# Nanobody mutations against a Deinococcus phospholipase A2

The nanobody covers a patch of helix and loop on a phospholipase A2 from an unclassified Deinococcus. The patch brings together the N-terminus, a loop with exposed backbone and a hydrophobic stretch of helix. All structures here are predicted, and every effect on binding is a computed judgment of the modelled interface, not a measurement.

Target: MAVVKRLGWGTPEAFAAARPRLEPLWPALDWENNGCSTPQGLGLGYRDDFAPACVVHDFAYHNLRVLEPTAANRRASDEAFRVNLRAICARKALAARPACLSAAEAYYRAVRVRGHTRFAPGT

Starting nanobody: QVQLVESGGGLVQAGGSLRLSCAASGITSGIVIMAWYRQDPGKQRALVARIVKRGITNYDDSVKGRFTISRDNAKNTVHLQMNSLKPEDTAVYYCNALNLELEESYWGQGTQVTVSS

In silico complex, binder last:
Amino acid sequence: MAVVKRLGWGTPEAFAAARPRLEPLWPALDWENNGCSTPQGLGLGYRDDFAPACVVHDFAYHNLRVLEPTAANRRASDEAFRVNLRAICARKALAARPACLSAAEAYYRAVRVRGHTRFAPGT
Amino acid sequence: QVQLVESGGGLVQAGGSLRLSCAASGITSGIVIMAWYRQDPGKQRALVARIVKRGITNYDDSVKGRFTISRDNAKNTVHLQMNSLKPEDTAVYYCNALNLELEESYWGQGTQVTVSS
Repeated sequence: MAVVKRLGWGTPEAFAAARPRLEPLWPALDWENNGCSTPQGLGLGYRDDFAPACVVHDFAYHNLRVLEPTAANRRASDEAFRVNLRAICARKALAARPACLSAAEAYYRAVRVRGHTRFAPGT
Repeated sequence: QVQLVESGGGLVQAGGSLRLSCAASGITSGIVIMAWYRQDPGKQRALVARIVKRGITNYDDSVKGRFTISRDNAKNTVHLQMNSLKPEDTAVYYCNALNLELEESYWGQGTQVTVSS
């Protein structure tokens, strides 16, 4: 369990660095993702920018919903998502950050409001 | 250490059935996912079905409705019931088990399934 949380609640960079070694080692974990799909996928012109954060969030949802499906784990996955979205915005030019941060908050709120349907066991 | 031993493979006519079994021995507490994979010549292993300790199952789309994975937690055994077999189901089938607490994954030796037309 610790490894699933470490990856799924970590950064997109740490996830991408670990995946080539860990996916072959633990192929029975769910490594599939849909990028920034519903509920993550509001668009707003940020779908590609936020894709790395969406990949990590998908990993957390897909594995925790079958291994340890608690409201606390969903909340932790969503908070890690928010942190990752905001980190993506912090790398943009100063003038672009306010619009990016507004989109990041909208993406986070979408998973808070609608993510419970994707976090249900067996889905 | 954990050892996985597969059995139940063989030759069967199209439309027939086989039941694969995989028995885990050794320190098996902490095994939370057991799965069946298949390997075609020259390709990487592909997931066929998996079952978590809680009983939740997932299947590859090509086998849904024909294959059933089941787990006997008391015996640490996983089964794959393979019905309505087709020649394209011919492959080596491997059992896999994942222990998340020890961060370990285990493979069986593989069992050949051959479906003749």

Numbering is sequential along each chain, not an antibody scheme. Target residues are marked as such, and all others are the binder's. Each mutant is built on and compared with the reference, the best design so far.

1. V32A shortens a CDR1 valine that rests against target L67. I'd call it a predicted winner for binding, and it becomes the reference. A32 only grazes L67, while R50 gains contact with target D30 and E103 loses a backbone hydrogen bond to target W26. The smaller side chain may let the binder settle differently.

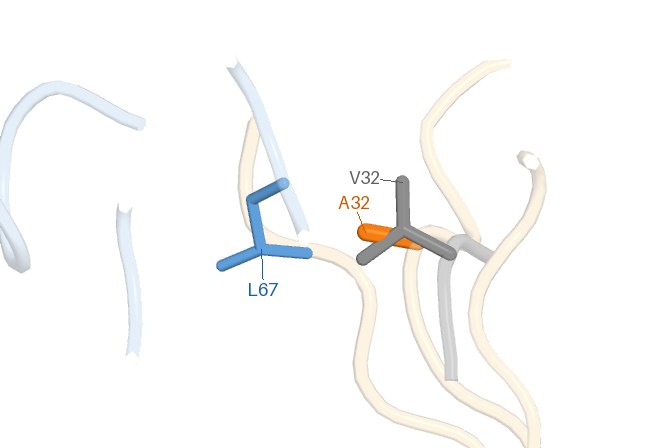
V32A beside target L67, with the old side chain gray, the new one orange and target residues blue. Only one of the repeated predictions is pictured each time, with dashes for its possible hydrogen bonds; a bond that most other predictions lack is treated as absent in the text.

2. L98F and S105T change CDR3, where L98 lies against target W26 and L29 and S105 hydrogen-bonds to the backbone of target L25. Predicted affinity comes out ahead, and both mutations are kept. Those contacts persist, and the E103 backbone bond to W26 returns. An aromatic ring may fill the hydrophobic site better, and threonine retains a hydroxyl, but neither can be credited alone.

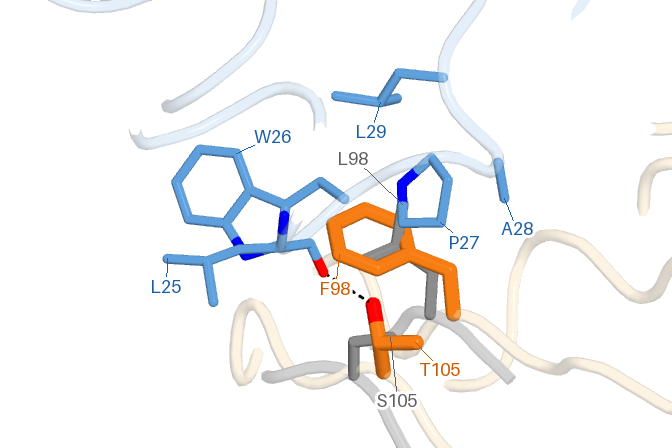
L98F and S105T with the target loop from L25 to L29.

3. R54N replaces a CDR2 arginine that leans on target P69. The modelled hold on the target loosens. N54 hydrogen-bonds to the backbone of target V66 instead, and V52 loses target L67. The new bond apparently fails to make up for the lost packing.

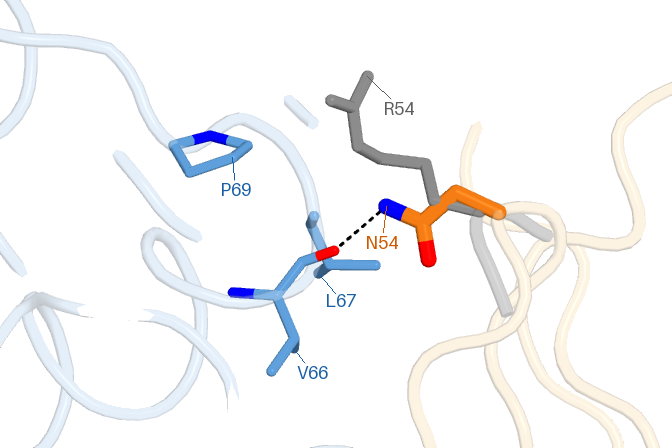
R54N with target V66, L67 and P69.

4. R50F and L100I come together. R50, in CDR2, hydrogen-bonds to the backbone of target A28 and forms a salt bridge with target D30, while L100, in CDR3, touches target M1. Predicted affinity trails the reference by far, and the binder cannot be placed reliably. Phenylalanine can supply neither of arginine's polar interactions, a likely cause, though L100I may contribute.

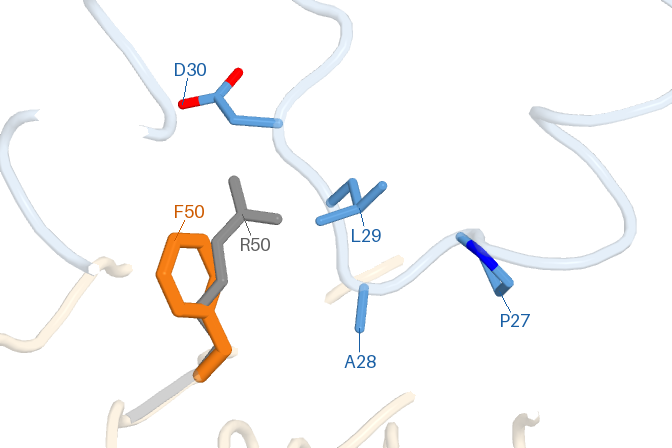
R50F overlaid on the reference pose, with target P27 to D30.

5. V52L and T105I alter a CDR2 valine against target V66 and L67 and the threonine bonded to the target L25 backbone. I'd call the pair a heavy loser for predicted binding. No dependable binding mode emerges. Isoleucine has no hydroxyl to offer L25, which may matter, but the leucine's share is unknown.

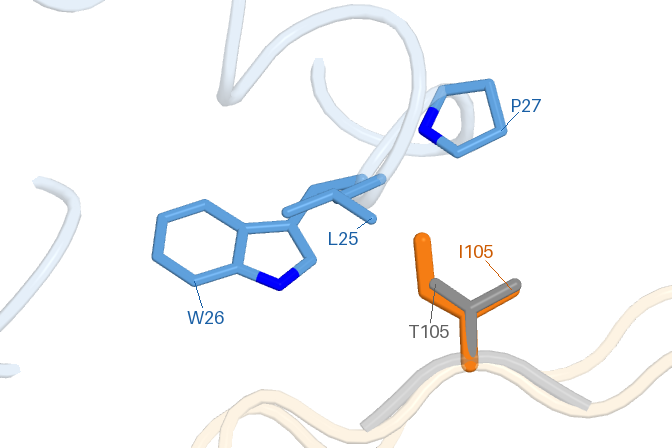
T105I overlaid on the reference pose, with target L25, W26 and P27.

6. E103M replaces a CDR3 glutamate that forms a salt bridge with target R6, touches target V3 and W26, and bonds to W26 through its backbone. Computed affinity comes out far behind, with the binder's position left uncertain. Methionine has similar reach but no charge, so this single mutation points to the salt bridge as an anchor.

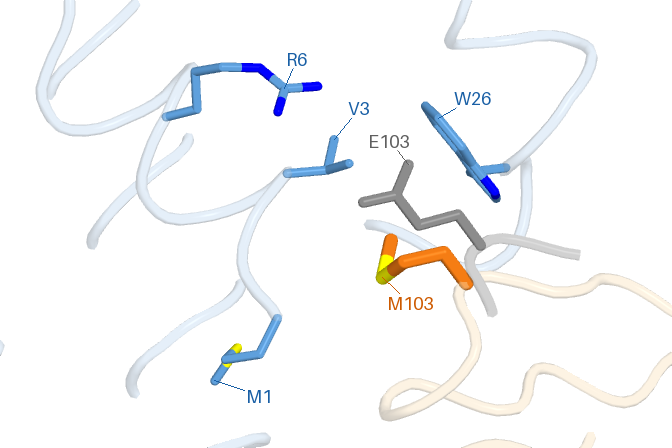
E103M with target M1, V3, R6 and W26.

7. N96Y and T105N change a CDR3 asparagine that skims target P27 and A28 and the threonine bonded to target L25. The predicted hold loosens sharply. Y96 presses against P27 and A28, and N105 keeps the L25 bond. However, R50 loses its packing with target D30, L100 with target M1 and W107 with P27. The larger ring may nudge the binder out of place, though it is not tested alone.

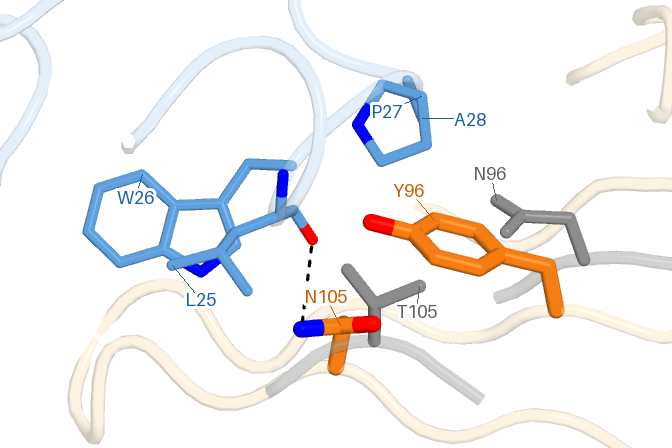
N96Y and T105N with target L25 to A28.

8. R54W and L100I replace the residues lying against target P69 and M1, respectively. Expected affinity falls far short of the reference. I100 still meets M1, but W54 leaves P69 and only brushes target V66 and L67. Y37 loses its bond to the target A28 backbone, and R50 its packing with target D30. The rigid indole may be a poor substitute for flexible arginine, although L100I could share the blame.

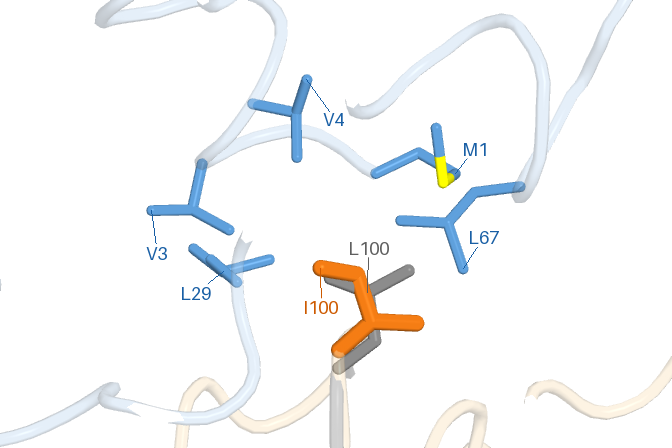
L100I with target M1, V3, V4, L29 and L67.

9. I56V and L100P change a CDR2 isoleucine against target V66 and P121 and the leucine against target M1. I'd call this mutant a predicted loser. V56 keeps V66 and trades P121 for target G122, P100 keeps M1, and F98 gains target A28. Y37 loses its A28 bond, while R50 and V52 lose packing with target D30 and L67, respectively. These wider losses may outweigh the gains.

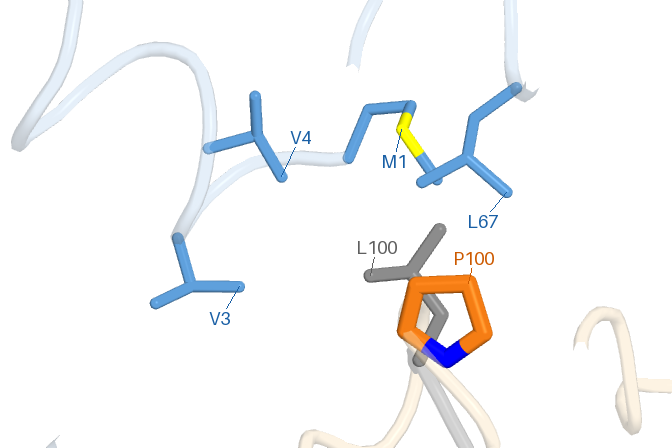
L100P with target M1, V3, V4 and L67.

10. R50M and I56T replace the arginine that engages target A28 and D30 and the isoleucine against target V66 and P121. Predicted affinity comes out far behind, and no trustworthy complex is found. Methionine cannot pair with D30, and threonine brings polarity to a hydrophobic contact, so either could be responsible.

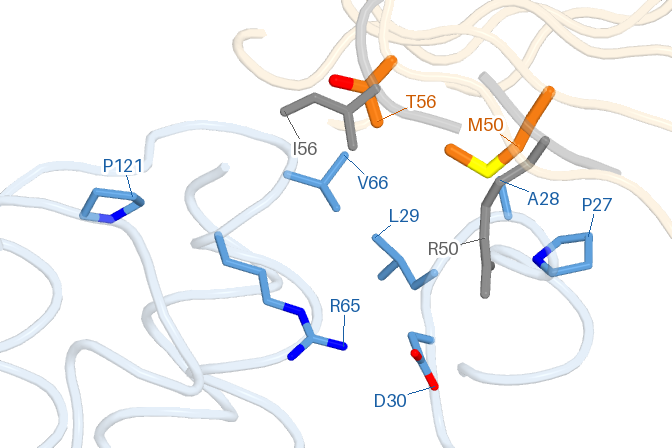
R50M and I56T with target P27 to D30, R65, V66 and P121.

11. V52Y enlarges the valine against target V66 and L67. The modelled hold tightens, and this mutant becomes the reference. Y52 has the same partners, so the contacts alone don't explain the gain. Its flat ring may cover the two hydrophobic side chains more fully.

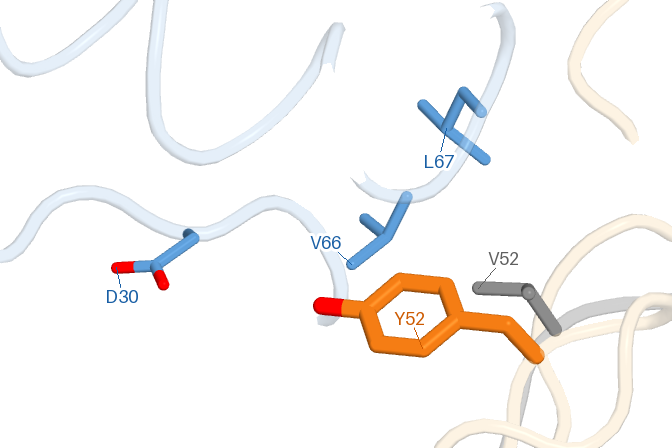
V52Y with target D30, V66 and L67.

12. A32K and E103Y change the alanine just within reach of target L67 and the glutamate paired with target R6, which now also bonds to the target V3 backbone. Computed affinity trails the reference by a wide margin, and the binding geometry is unresolved. Losing the acid is a plausible cause, as with E103M, and lysine may also be unwelcome beside L67.

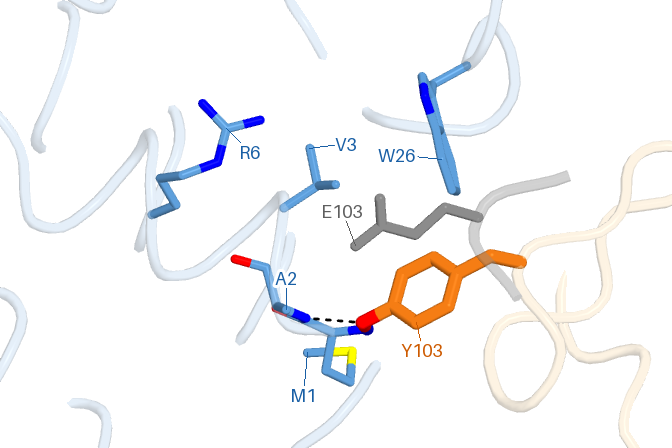
E103Y with target M1, A2, V3, R6 and W26.

13. I33L and R50Y act on the same target loop. I33, in CDR1, contacts target A28, L29 and L67, while R50 bonds to the A28 and L29 backbone and pairs with target D30. I'd call this a clear loser for predicted binding, by a large margin. The binder has no reliable placement. Tyrosine can donate a hydrogen bond but lacks the charge, which may be decisive, though I33L is not isolated.

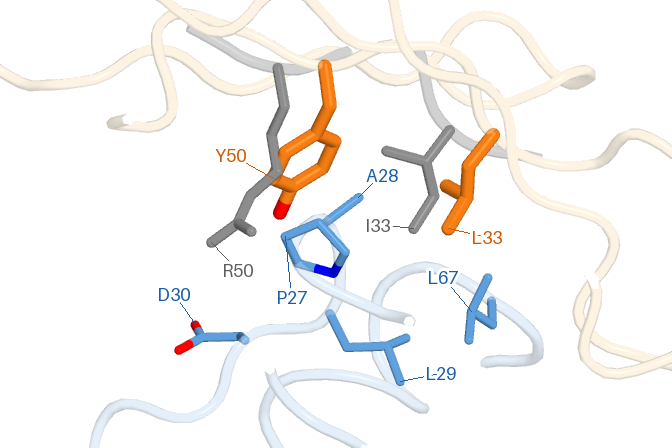
R50Y and I33L with target P27 to D30 and L67.

14. E101F and E103W replace two CDR3 glutamates, the first without a lasting target contact and the second paired with target R6. Expected affinity comes out far behind, with no credible docking. Removing the salt bridge could account for this, so little is learned about position 101.

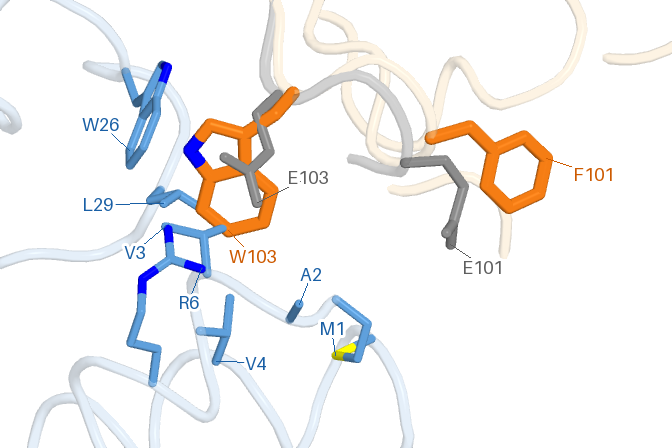
E103W and E101F overlaid on the reference pose, with target M1 to V4, R6, W26 and L29.

15. A32L and I56F enlarge the residue grazing target L67 and the one against target V66 and P121. The predicted hold loosens greatly. L32 now sits firmly against L67, F56 keeps both partners, and F98 gains target V3 and A28. R50, however, loses target D30, salt bridge included, and its bond to the target L29 backbone. The added bulk seems to buy hydrophobic contact at the expense of a polar anchor.

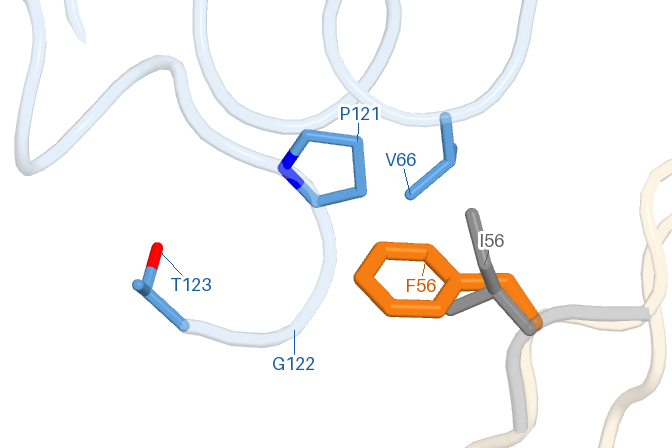
I56F with target V66, P121, G122 and T123.

16. I56P and L100G change the isoleucine against target V66 and P121 and the leucine that touches target M1 and L67 and shares a backbone hydrogen bond with M1. Predicted affinity exceeds that of the reference, and both mutations are kept. P56 retains only V66, G100 hardly meets M1, and E103 loses its bond to target V3, while R54 gains L67. These contacts don't explain the gain. Proline may stiffen CDR2, or glycine may ease a CDR3 turn.

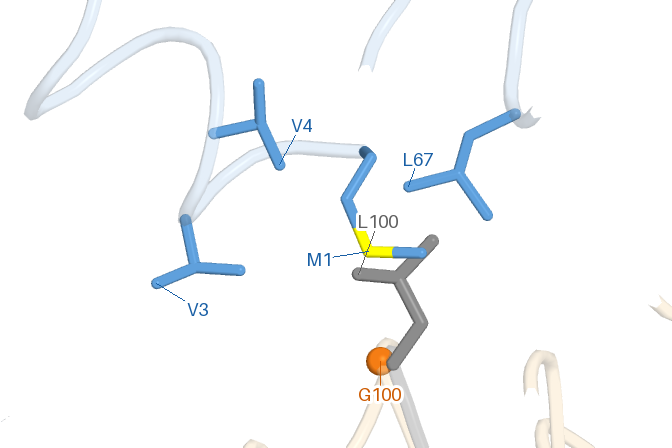
L100G with target M1, V3, V4 and L67.

17. N96R and E103Y replace the asparagine lightly touching target P27 and A28 and the glutamate paired with target R6. I'd call the combination a major loser for predicted binding. The binder's position is again uncertain, as in every mutant lacking E103, though the long arginine at 96 may add to the problem.

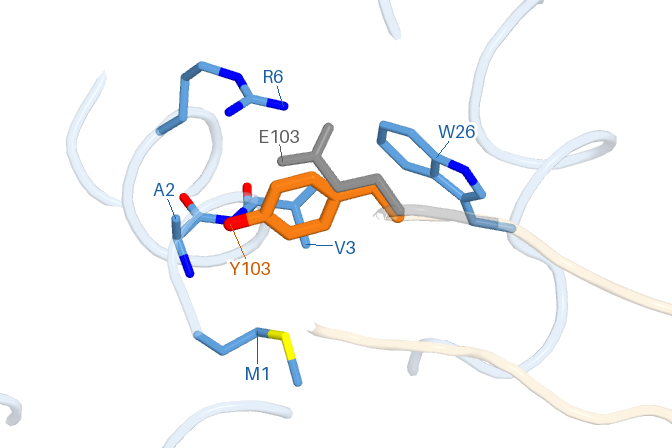
E103Y overlaid on the reference pose, with target M1, A2, V3, R6 and W26.

The best design is mutant 16, carrying V32A, V52Y, I56P, L98F, L100G and S105T. It is predicted to bind far better than the starting nanobody, and its interface is modelled with confidence.

Final nanobody: QVQLVESGGGLVQAGGSLRLSCAASGITSGIAIMAWYRQDPGKQRALVARIYKRGPTNYDDSVKGRFTISRDNAKNTVHLQMNSLKPEDTAVYYCNAFNGELEETYWGQGTQVTVSS

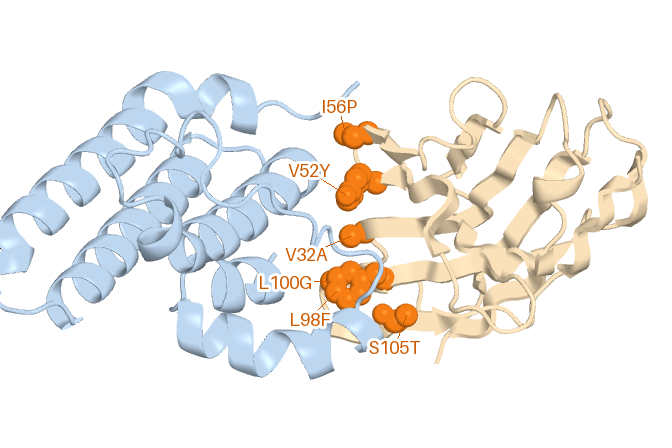
The final complex, with the target pale blue, the binder pale orange and side chains that differ from the start as orange spheres.

For this target, the predictions favor keeping two charged anchors: E103 opposite target R6, and R50 opposite target D30 and the A28 and L29 backbone. Every mutant replacing either with an uncharged residue fares far worse, although only E103 is tested alone. Framework Y37 and W107 rest on target P27, and the hydroxyl-bearing T105 bonds to the target L25 backbone.

Around the anchors, the predictions favor aromatic and hydrophobic cover: Y52 over target V66 and L67, F98 against target V3, W26 and L29, I33 between target A28, L29 and L67, and the long R54 reaching target P69. They favor compact residues at 32, 56 and 100, with P56 and G100 supported only as a pair. They argue against shortening R54 to asparagine and, less certainly because the mutations are paired, against bulk at 32, 56 or 96. Extra packing is a poor trade when it disturbs the anchors.